# Mutations in a nanobody designed against a bacterial thioredoxin-like protein

The target is a bacterial thiol-disulfide isomerase/thioredoxin-like protein.

Target sequence: MISVKVLGPGCKKCQTLESKVREIVSKNNIDAVVEKVTDIQEMMNYGIMMTPGLVINDQVKSFGIVPKEDQILKWLNGG

Starting nanobody, numbered sequentially along the chain: QVQLQESGGGLVQAGGSLRLSCAASGSIDSILAEGWYRQAPGKEREFVATIADYGGIDYADSVKGRFTISRDNAKNTVYLQMNSLKPEDTAVYYCAVTLRLYYRNGKFKIYWGQGTQVTVSS

Predicted complex (target, then binder):
Amino acid sequence: MISVKVLGPGCKKCQTLESKVREIVSKNNIDAVVEKVTDIQEMMNYGIMMTPGLVINDQVKSFGIVPKEDQILKWLNGG
Amino acid sequence: QVQLQESGGGLVQAGGSLRLSCAASGSIDSILAEGWYRQAPGKEREFVATIADYGGIDYADSVKGRFTISRDNAKNTVYLQMNSLKPEDTAVYYCAVTLRLYYRNGKFKIYWGQGTQVTVSS
Repeated sequence: MISVKVLGPGCKKCQTLESKVREIVSKNNIDAVVEKVTDIQEMMNYGIMMTPGLVINDQVKSFGIVPKEDQILKWLNGG
Repeated sequence: QVQLQESGGGLVQAGGSLRLSCAASGSIDSILAEGWYRQAPGKEREFVATIADYGGIDYADSVKGRFTISRDNAKNTVYLQMNSLKPEDTAVYYCAVTLRLYYRNGKFKIYWGQGTQVTVSS
């Protein structure tokens, strides 16, 4: 089961990324838990200074942008 | 290693302005993002503003419209212009950076300055 965290205070890009990730997971039947994280201490522990942050299996994949669907899918498949 | 030196703090009346500076030295070629956090007595450190190496800027909701972050790449210095200051802005302000090269175990590390006190009197 893949752990996916969308980090941010709920900005527009943050909401877009969360929705995009949930849709990709659902469409591809990926065994993942998607979690919205607003805690600033957790963001600092990942070293994320720009939101949204995307963390997959405890690894920061991106921050400050909304990645393209193809890239998110690659990361979810271990790429 | 990177070293950060904050300056520009002080005592100011409500409605006033201050400009904080953060000069970076050392291994600065790999700076990914620079920014400001603050911590009031008895509270957790909170985000204020960040500027990324690609030029993206992010602000906490509580400071939008009053604070402006900027960068002078020639001086390796980041500024926080703080206008319309309020007593609730009273805190120690910390400069922070993340470095591209310190991605370990899937995480980046934040490097912190020593902090500069900002006190806003009513």

The structures and the effects of every mutation were inferred from computational predictions, not measured.

## Y103L and N105Q

Here Y103L and N105Q, both in CDR3, were examined. Predicted binding was greatly diminished. In the starting design, the first template, Y103 hydrogen-bonded to the backbone of target V60, while N105 grazed target D58. Leucine has no hydroxyl to offer such a bond, but the mutant could not be placed reliably on the target, and the two effects could not be separated.

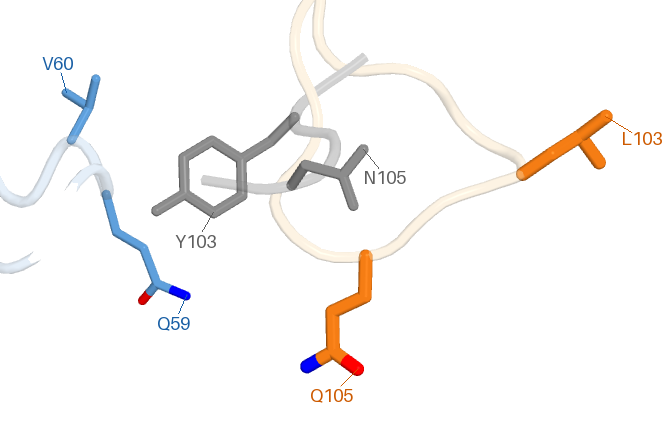
Y103L and N105Q laid onto the earlier pose near target Q59 and V60, with old side chains gray, new ones orange and target residues blue. Dashes in these pictures mark polar contacts in a single prediction; the description keeps to bonds found in a majority of the models.

## A33W and A96Y

Versus the template, A33W with A96Y was predicted to bind far worse. A33 in CDR1 had lightly touched target M49, and A96 in CDR3 had packed against it. No dependable pose emerged. Aromatic rings often pair well with methionine, but these may have filled the space that M49 itself needed.

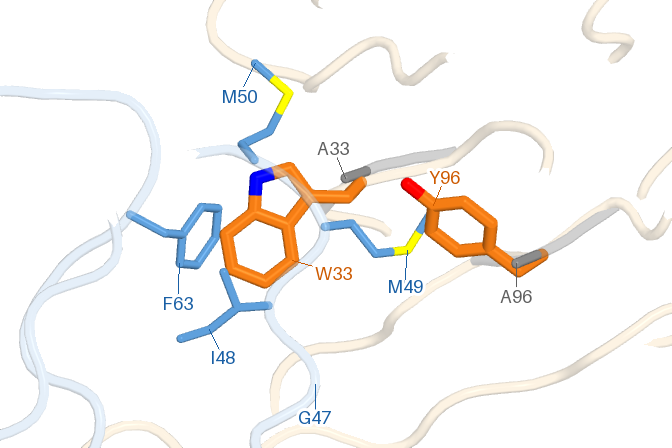
A33W and A96Y laid onto the earlier pose near target G47, I48, M49, M50 and F63.

## G56Q and G106F

The model suggested that G56Q with G106F severely hindered recognition. G56 in CDR2 had brushed target M50, and G106 in CDR3 had shared a backbone hydrogen bond with target V60. The mutant's placement was uncertain. Glycine permits close approach and unusual backbone angles, so either replacement could have disturbed its loop.

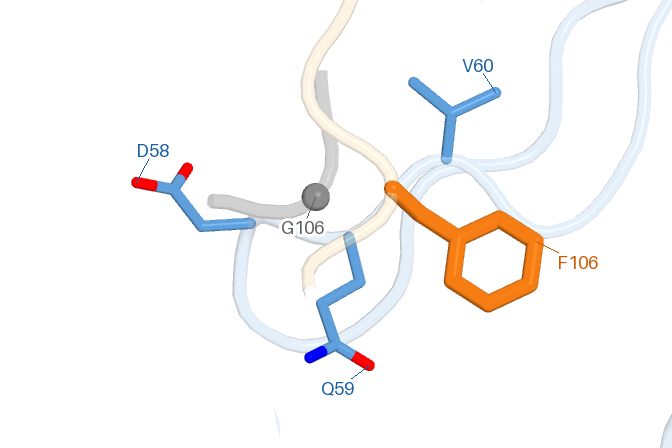
G106F beside target D58, Q59 and V60.

## D58Q

D58Q, in the binder's CDR2, pushed predicted binding upward. The aspartate had packed against target M50 and hydrogen-bonded to target T51. Glutamine kept these contacts and added a hydrogen bond to the T51 backbone, plausibly because its amide reaches farther and can donate as well as accept. This mutant became the template.

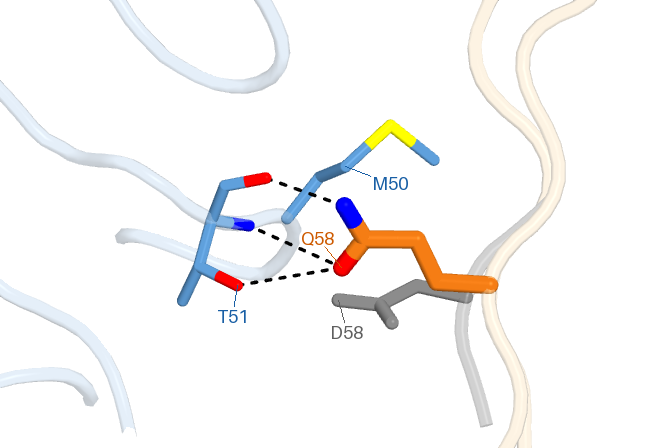
D58Q beside target M50 and T51.

## Y54K and T98W

The Y54K, T98W mutant behaved as a badly compromised binder in the prediction. Y54 in CDR2 had rested on target G64 and hydrogen-bonded to its backbone, while T98 in CDR3 had packed against target M49. No trustworthy complex was obtained. Losing the flat ring or crowding M49 with tryptophan could each have been responsible.

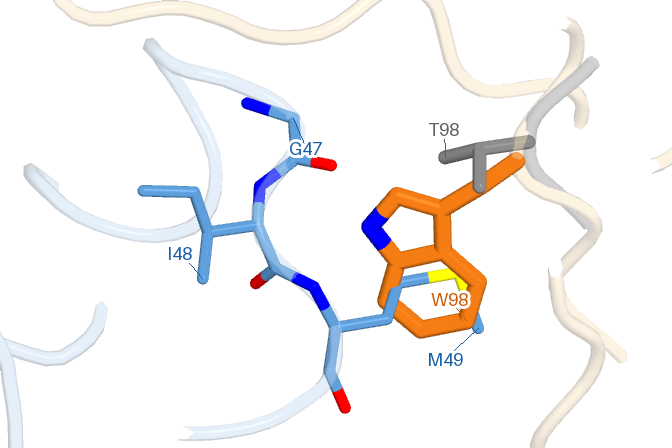
T98W laid onto the earlier pose near target G47, I48 and M49.

## K107Y

The CDR3 mutation K107Y sharply diminished predicted binding, leaving no well-defined pose. K107 had lain against target Y46, and in the starting design it had also formed a salt bridge with target D58. A flexible, positive side chain probably suited this aromatic and acidic neighborhood better than a rigid, neutral ring.

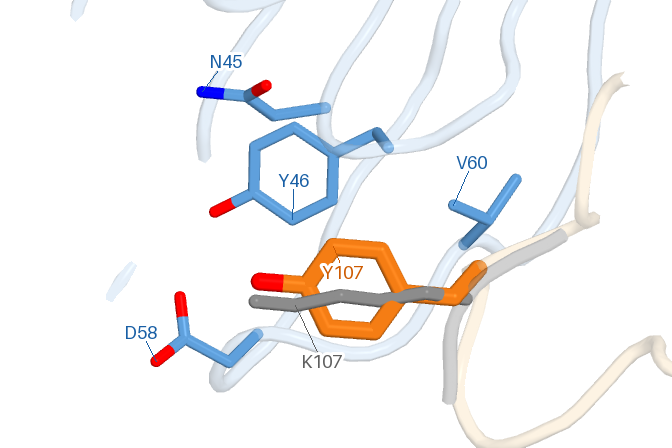
K107Y laid onto the earlier pose near target N45, Y46, D58 and V60.

## Y103L

Compared with the template, Y103L alone was expected to bind worse. The tyrosine had packed on target V60 and hydrogen-bonded to its backbone, whereas leucine made no lasting contact. Binder T98 also lost its packing on target M49. Hydrophobic character evidently could not replace tyrosine's reach and polar tip.

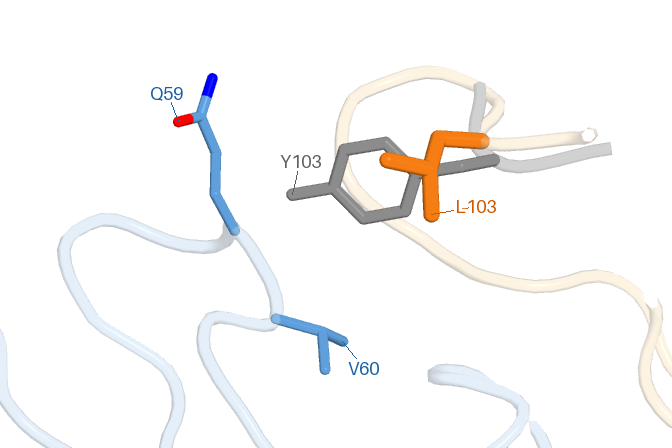
Y103L beside target Q59 and V60.

## G55A and F108Y

Modelling indicated that G55A with F108Y enhanced recognition. Position 55 in CDR2, previously without a stable contact, now packed on target G64. In CDR3, Y108 preserved phenylalanine's backbone hydrogen bond with target Y46 and its packing on target G47, V60 and F63.

Binder Y54 gained packing and a backbone hydrogen bond at target F63, while binder A96 lost contact with target M49. The new contacts hinted at a better-seated CDR2, although neither mutation was tested alone. Both entered the template.

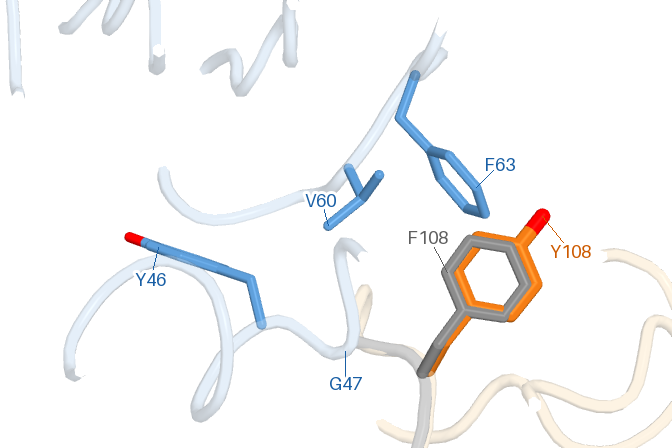
F108Y beside target Y46, G47, V60 and F63.

## A52K and N105P

Together, A52K and N105P drove predicted binding steeply downward. A52 in CDR2 had only skimmed target M50, as N105 had target D58, and the mutant found no convincing pose. The lysine brought charge toward a nonpolar surface, while proline may have constrained the CDR3 backbone.

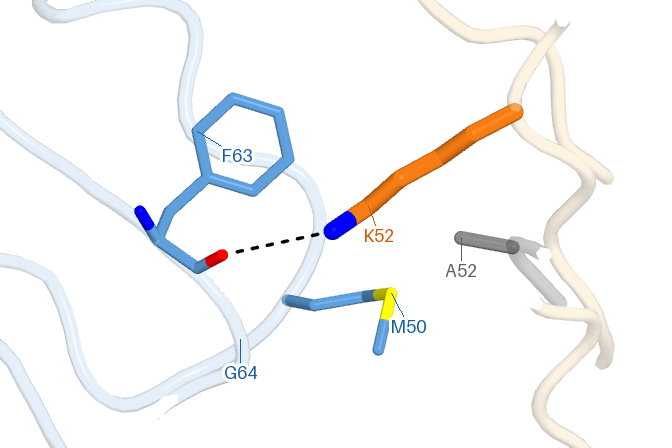
A52K beside target M50, F63 and G64.

## A52K

A52K by itself was modelled as a severely weakened binder, again without a reliable pose. It was therefore enough to account for the preceding loss, leaving the effect of N105P unknown. Alanine's faint contact with target M50 probably marked a confined space, ill suited to a long, charged side chain.

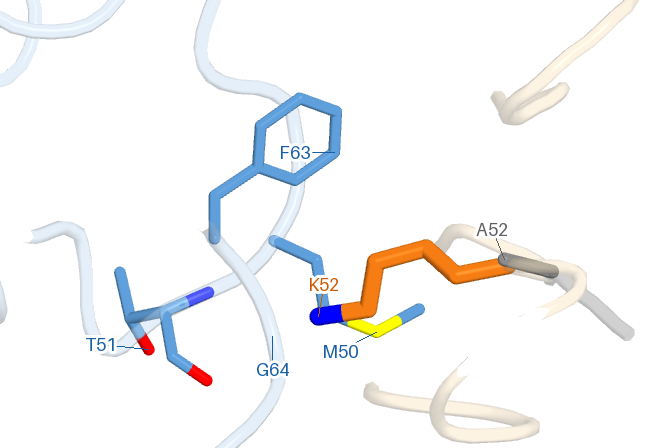
A52K laid onto the earlier pose near target M50, T51, F63 and G64.

## A33T and T50A

When A33T and T50A were examined together, predicted binding was enhanced. A33 had packed on target M49 and F63, whereas T33 lay against target M49 and M50. In CDR2, A50 retained packing on M50 but gave up threonine's contact with M49, including a hydrogen bond to its backbone.

Binder A55 and A96 gained packing on target M50 and M49, respectively. Binder Q58 kept only its bond to the backbone of target T51, and binder Y103 lost its packing on target V60. A better fit around the methionines may have outweighed the lost hydrogen bonds. The pair was carried into the template.

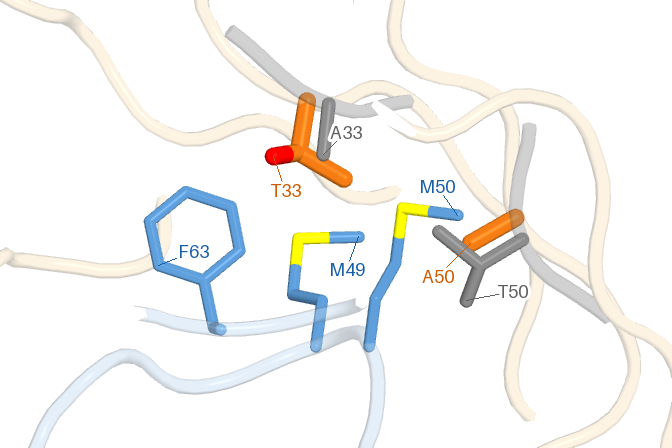
A33T and T50A beside target M49, M50 and F63.

## Y103G

Against the template, Y103G was computed to bind much worse. The hydrogen bond to the target V60 backbone vanished, and glycine made no stable contact. Binder L32, T98 and K107 lost their packing on target F63, M49 and Y46, respectively. New contacts elsewhere did not compensate, suggesting that the tyrosine had helped hold CDR3 in position.

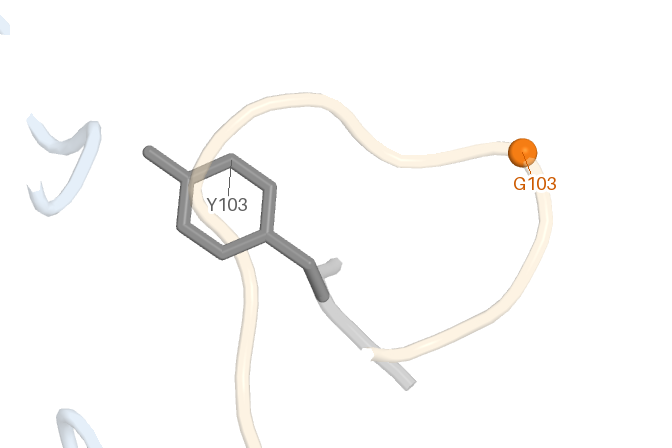
Y103G, with the old binder laid onto the new pose and no target residue close enough to be drawn.

## T98S and G106K

According to the model, T98S with G106K greatly hindered recognition. S98 still packed on target M49 and added a hydrogen bond to the target G47 backbone. K106, however, merely grazed target V60, without glycine's backbone bond. Binder Y103 also lost its bond to V60, and binder L32 and K107 lost packing. The pattern suggested a displaced CDR3, though neither mutation could be singled out.

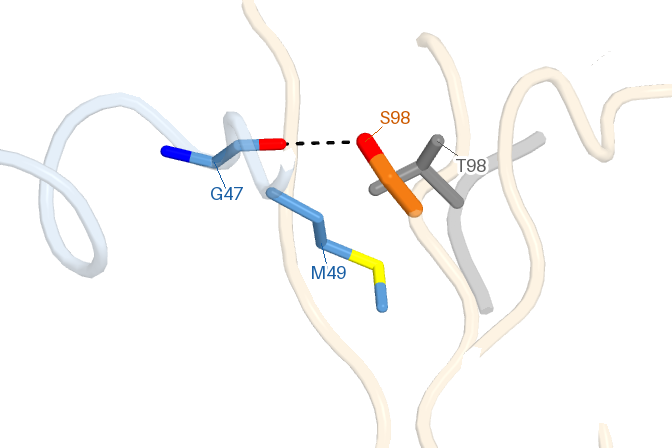
T98S beside target G47 and M49.

## Y54S and I110K

Y54S with I110K sent predicted binding far downward. Y54 had packed on target F63 and I65 and bonded to the F63 backbone, while serine scarcely reached either residue. In CDR3, K110 kept isoleucine's contacts with target G47 and M49 but lost M44, and binder T98 slipped off M49. Both mutations removed nonpolar packing, a likely source of the loss.

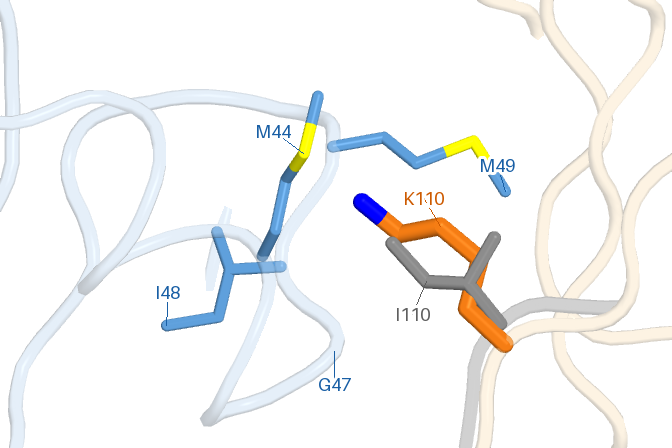
I110K beside target M44, G47, I48 and M49.

## Q58M and Y108L

The Q58M, Y108L mutant emerged as a poorer binder in the prediction. Binder M58 packed on target M50 and T51 but lacked glutamine's hydrogen bond. L108 kept the backbone bond with target Y46 and contact with G47, but packed on target F63 in place of V60.

Binder Y103 lost its bond to V60, binder K107 its salt bridge with target D58, and binder I110 its packing on target M49. Nonpolar contact apparently did not make up for these losses.

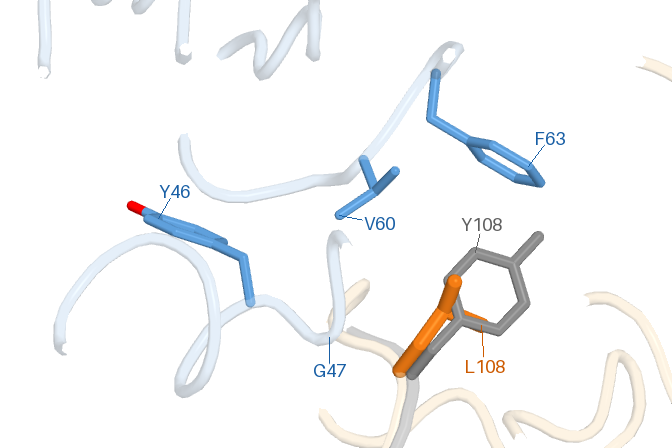
Y108L beside target Y46, G47, V60 and F63.

## T98G and Y103R

The combination of T98G and Y103R strongly diminished predicted binding. Glycine hardly touched target M49, where threonine had packed. Arginine, though a capable hydrogen-bond donor, did not reproduce tyrosine's bond to target V60 or settle elsewhere. Binder K107 and Y108 also lost their packing and backbone bond, respectively, at target Y46, consistent with a loosened CDR3.

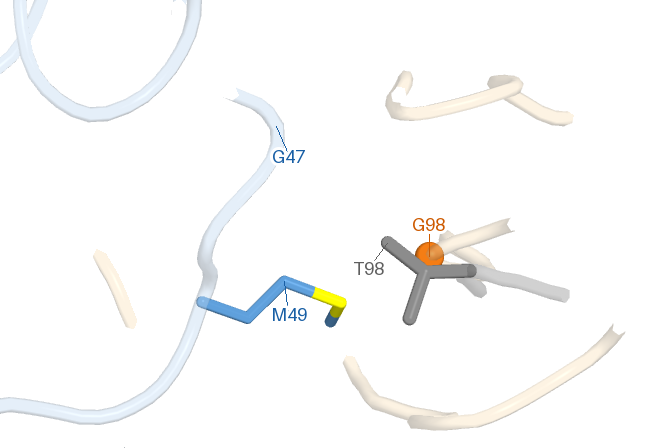
T98G beside target G47 and M49.

## A52V

Relative to the template, A52V was predicted to bind worse. Valine packed on target M50 and F63, where alanine had only brushed M50, but binder T33, A50 and A55 all lost their packing on that methionine. The larger side chain seemed to make its contacts at its neighbors' expense, in keeping with the limited room inferred from A52K.

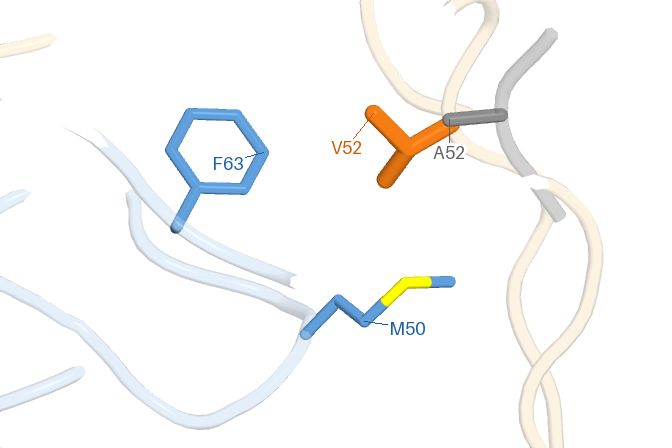
A52V beside target M50 and F63.

## T33F and G106W

The prediction suggested that T33F with G106W seriously impaired recognition. F33 added target F63 to threonine's contacts with M49 and M50. W106 kept the backbone bond with target V60 and packed on target Q59 and K61.

Around the methionines, binder A55, A96 and T98 lost packing, while binder F47 and A50 gained it and T98 bonded to the target G47 backbone. Added bulk may have upset the fit, but the contacts did not explain so large a loss.

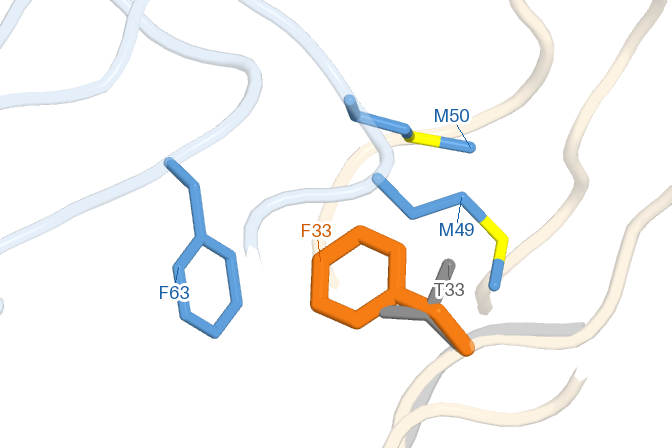
T33F beside target M49, M50 and F63.

## Y103H and Y108N

Y103H with Y108N pushed expected binding sharply downward. Histidine, like the other replacements for Y103, made no persistent contact. N108 still packed on target G47 but lost tyrosine's packing on target V60 and the backbone bond with target Y46. These shorter polar side chains seemed unable to anchor CDR3.

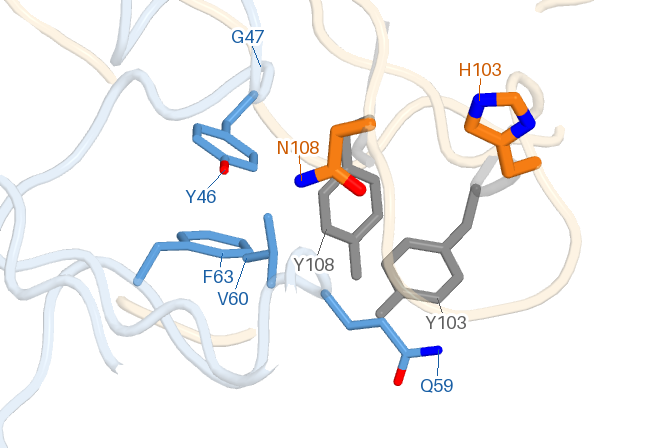
Y108N and Y103H beside target Y46, G47, Q59, V60 and F63.

## What the target favored

The best design carried A33T, T50A, G55A, D58Q and F108Y. It was predicted to bind far better than the starting nanobody, with a confidently modelled interface.

Final sequence: QVQLQESGGGLVQAGGSLRLSCAASGSIDSILTEGWYRQAPGKEREFVAAIADYAGIQYADSVKGRFTISRDNAKNTVYLQMNSLKPEDTAVYYCAVTLRLYYRNGKYKIYWGQGTQVTVSS

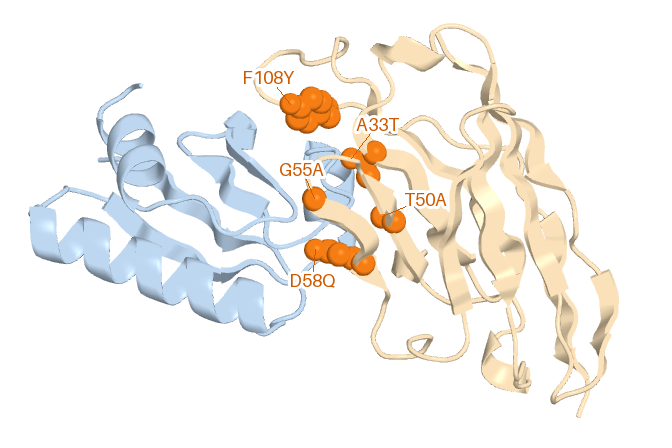
The final complex, with the target pale blue, the binder pale orange and side chains that differ from the start as orange spheres.

The predictions favored compact side chains around target M49 and M50, supplied by binder T33, A50, A55, A96 and T98, with alanine at binder position 52 leaving room. Larger residues covered the flanks. Binder Y37, I110 and W112 packed on target M44, while binder L32 and Y54 met target F63.

Polar recognition relied largely on the target's backbone. Binder Q58, preferred over aspartate, bonded to target T51, and binder Y54 to target F63. In CDR3, Y103 and G106 bonded to target V60, and Y108 to target Y46. The predictions favored tyrosine at 103, an aromatic ring at 108 and lysine at 107, which lay on target Y46 and paired with target D58.

They disfavored enlarging binder position 52 or replacing Y103 or K107. With less certainty, because the mutations came in pairs, they also disfavored large rings at binder positions 33, 96 and 98, a charge at 110, and the loss of Y54 or G106. Added contacts were no guarantee of better predicted binding when neighboring residues lost theirs.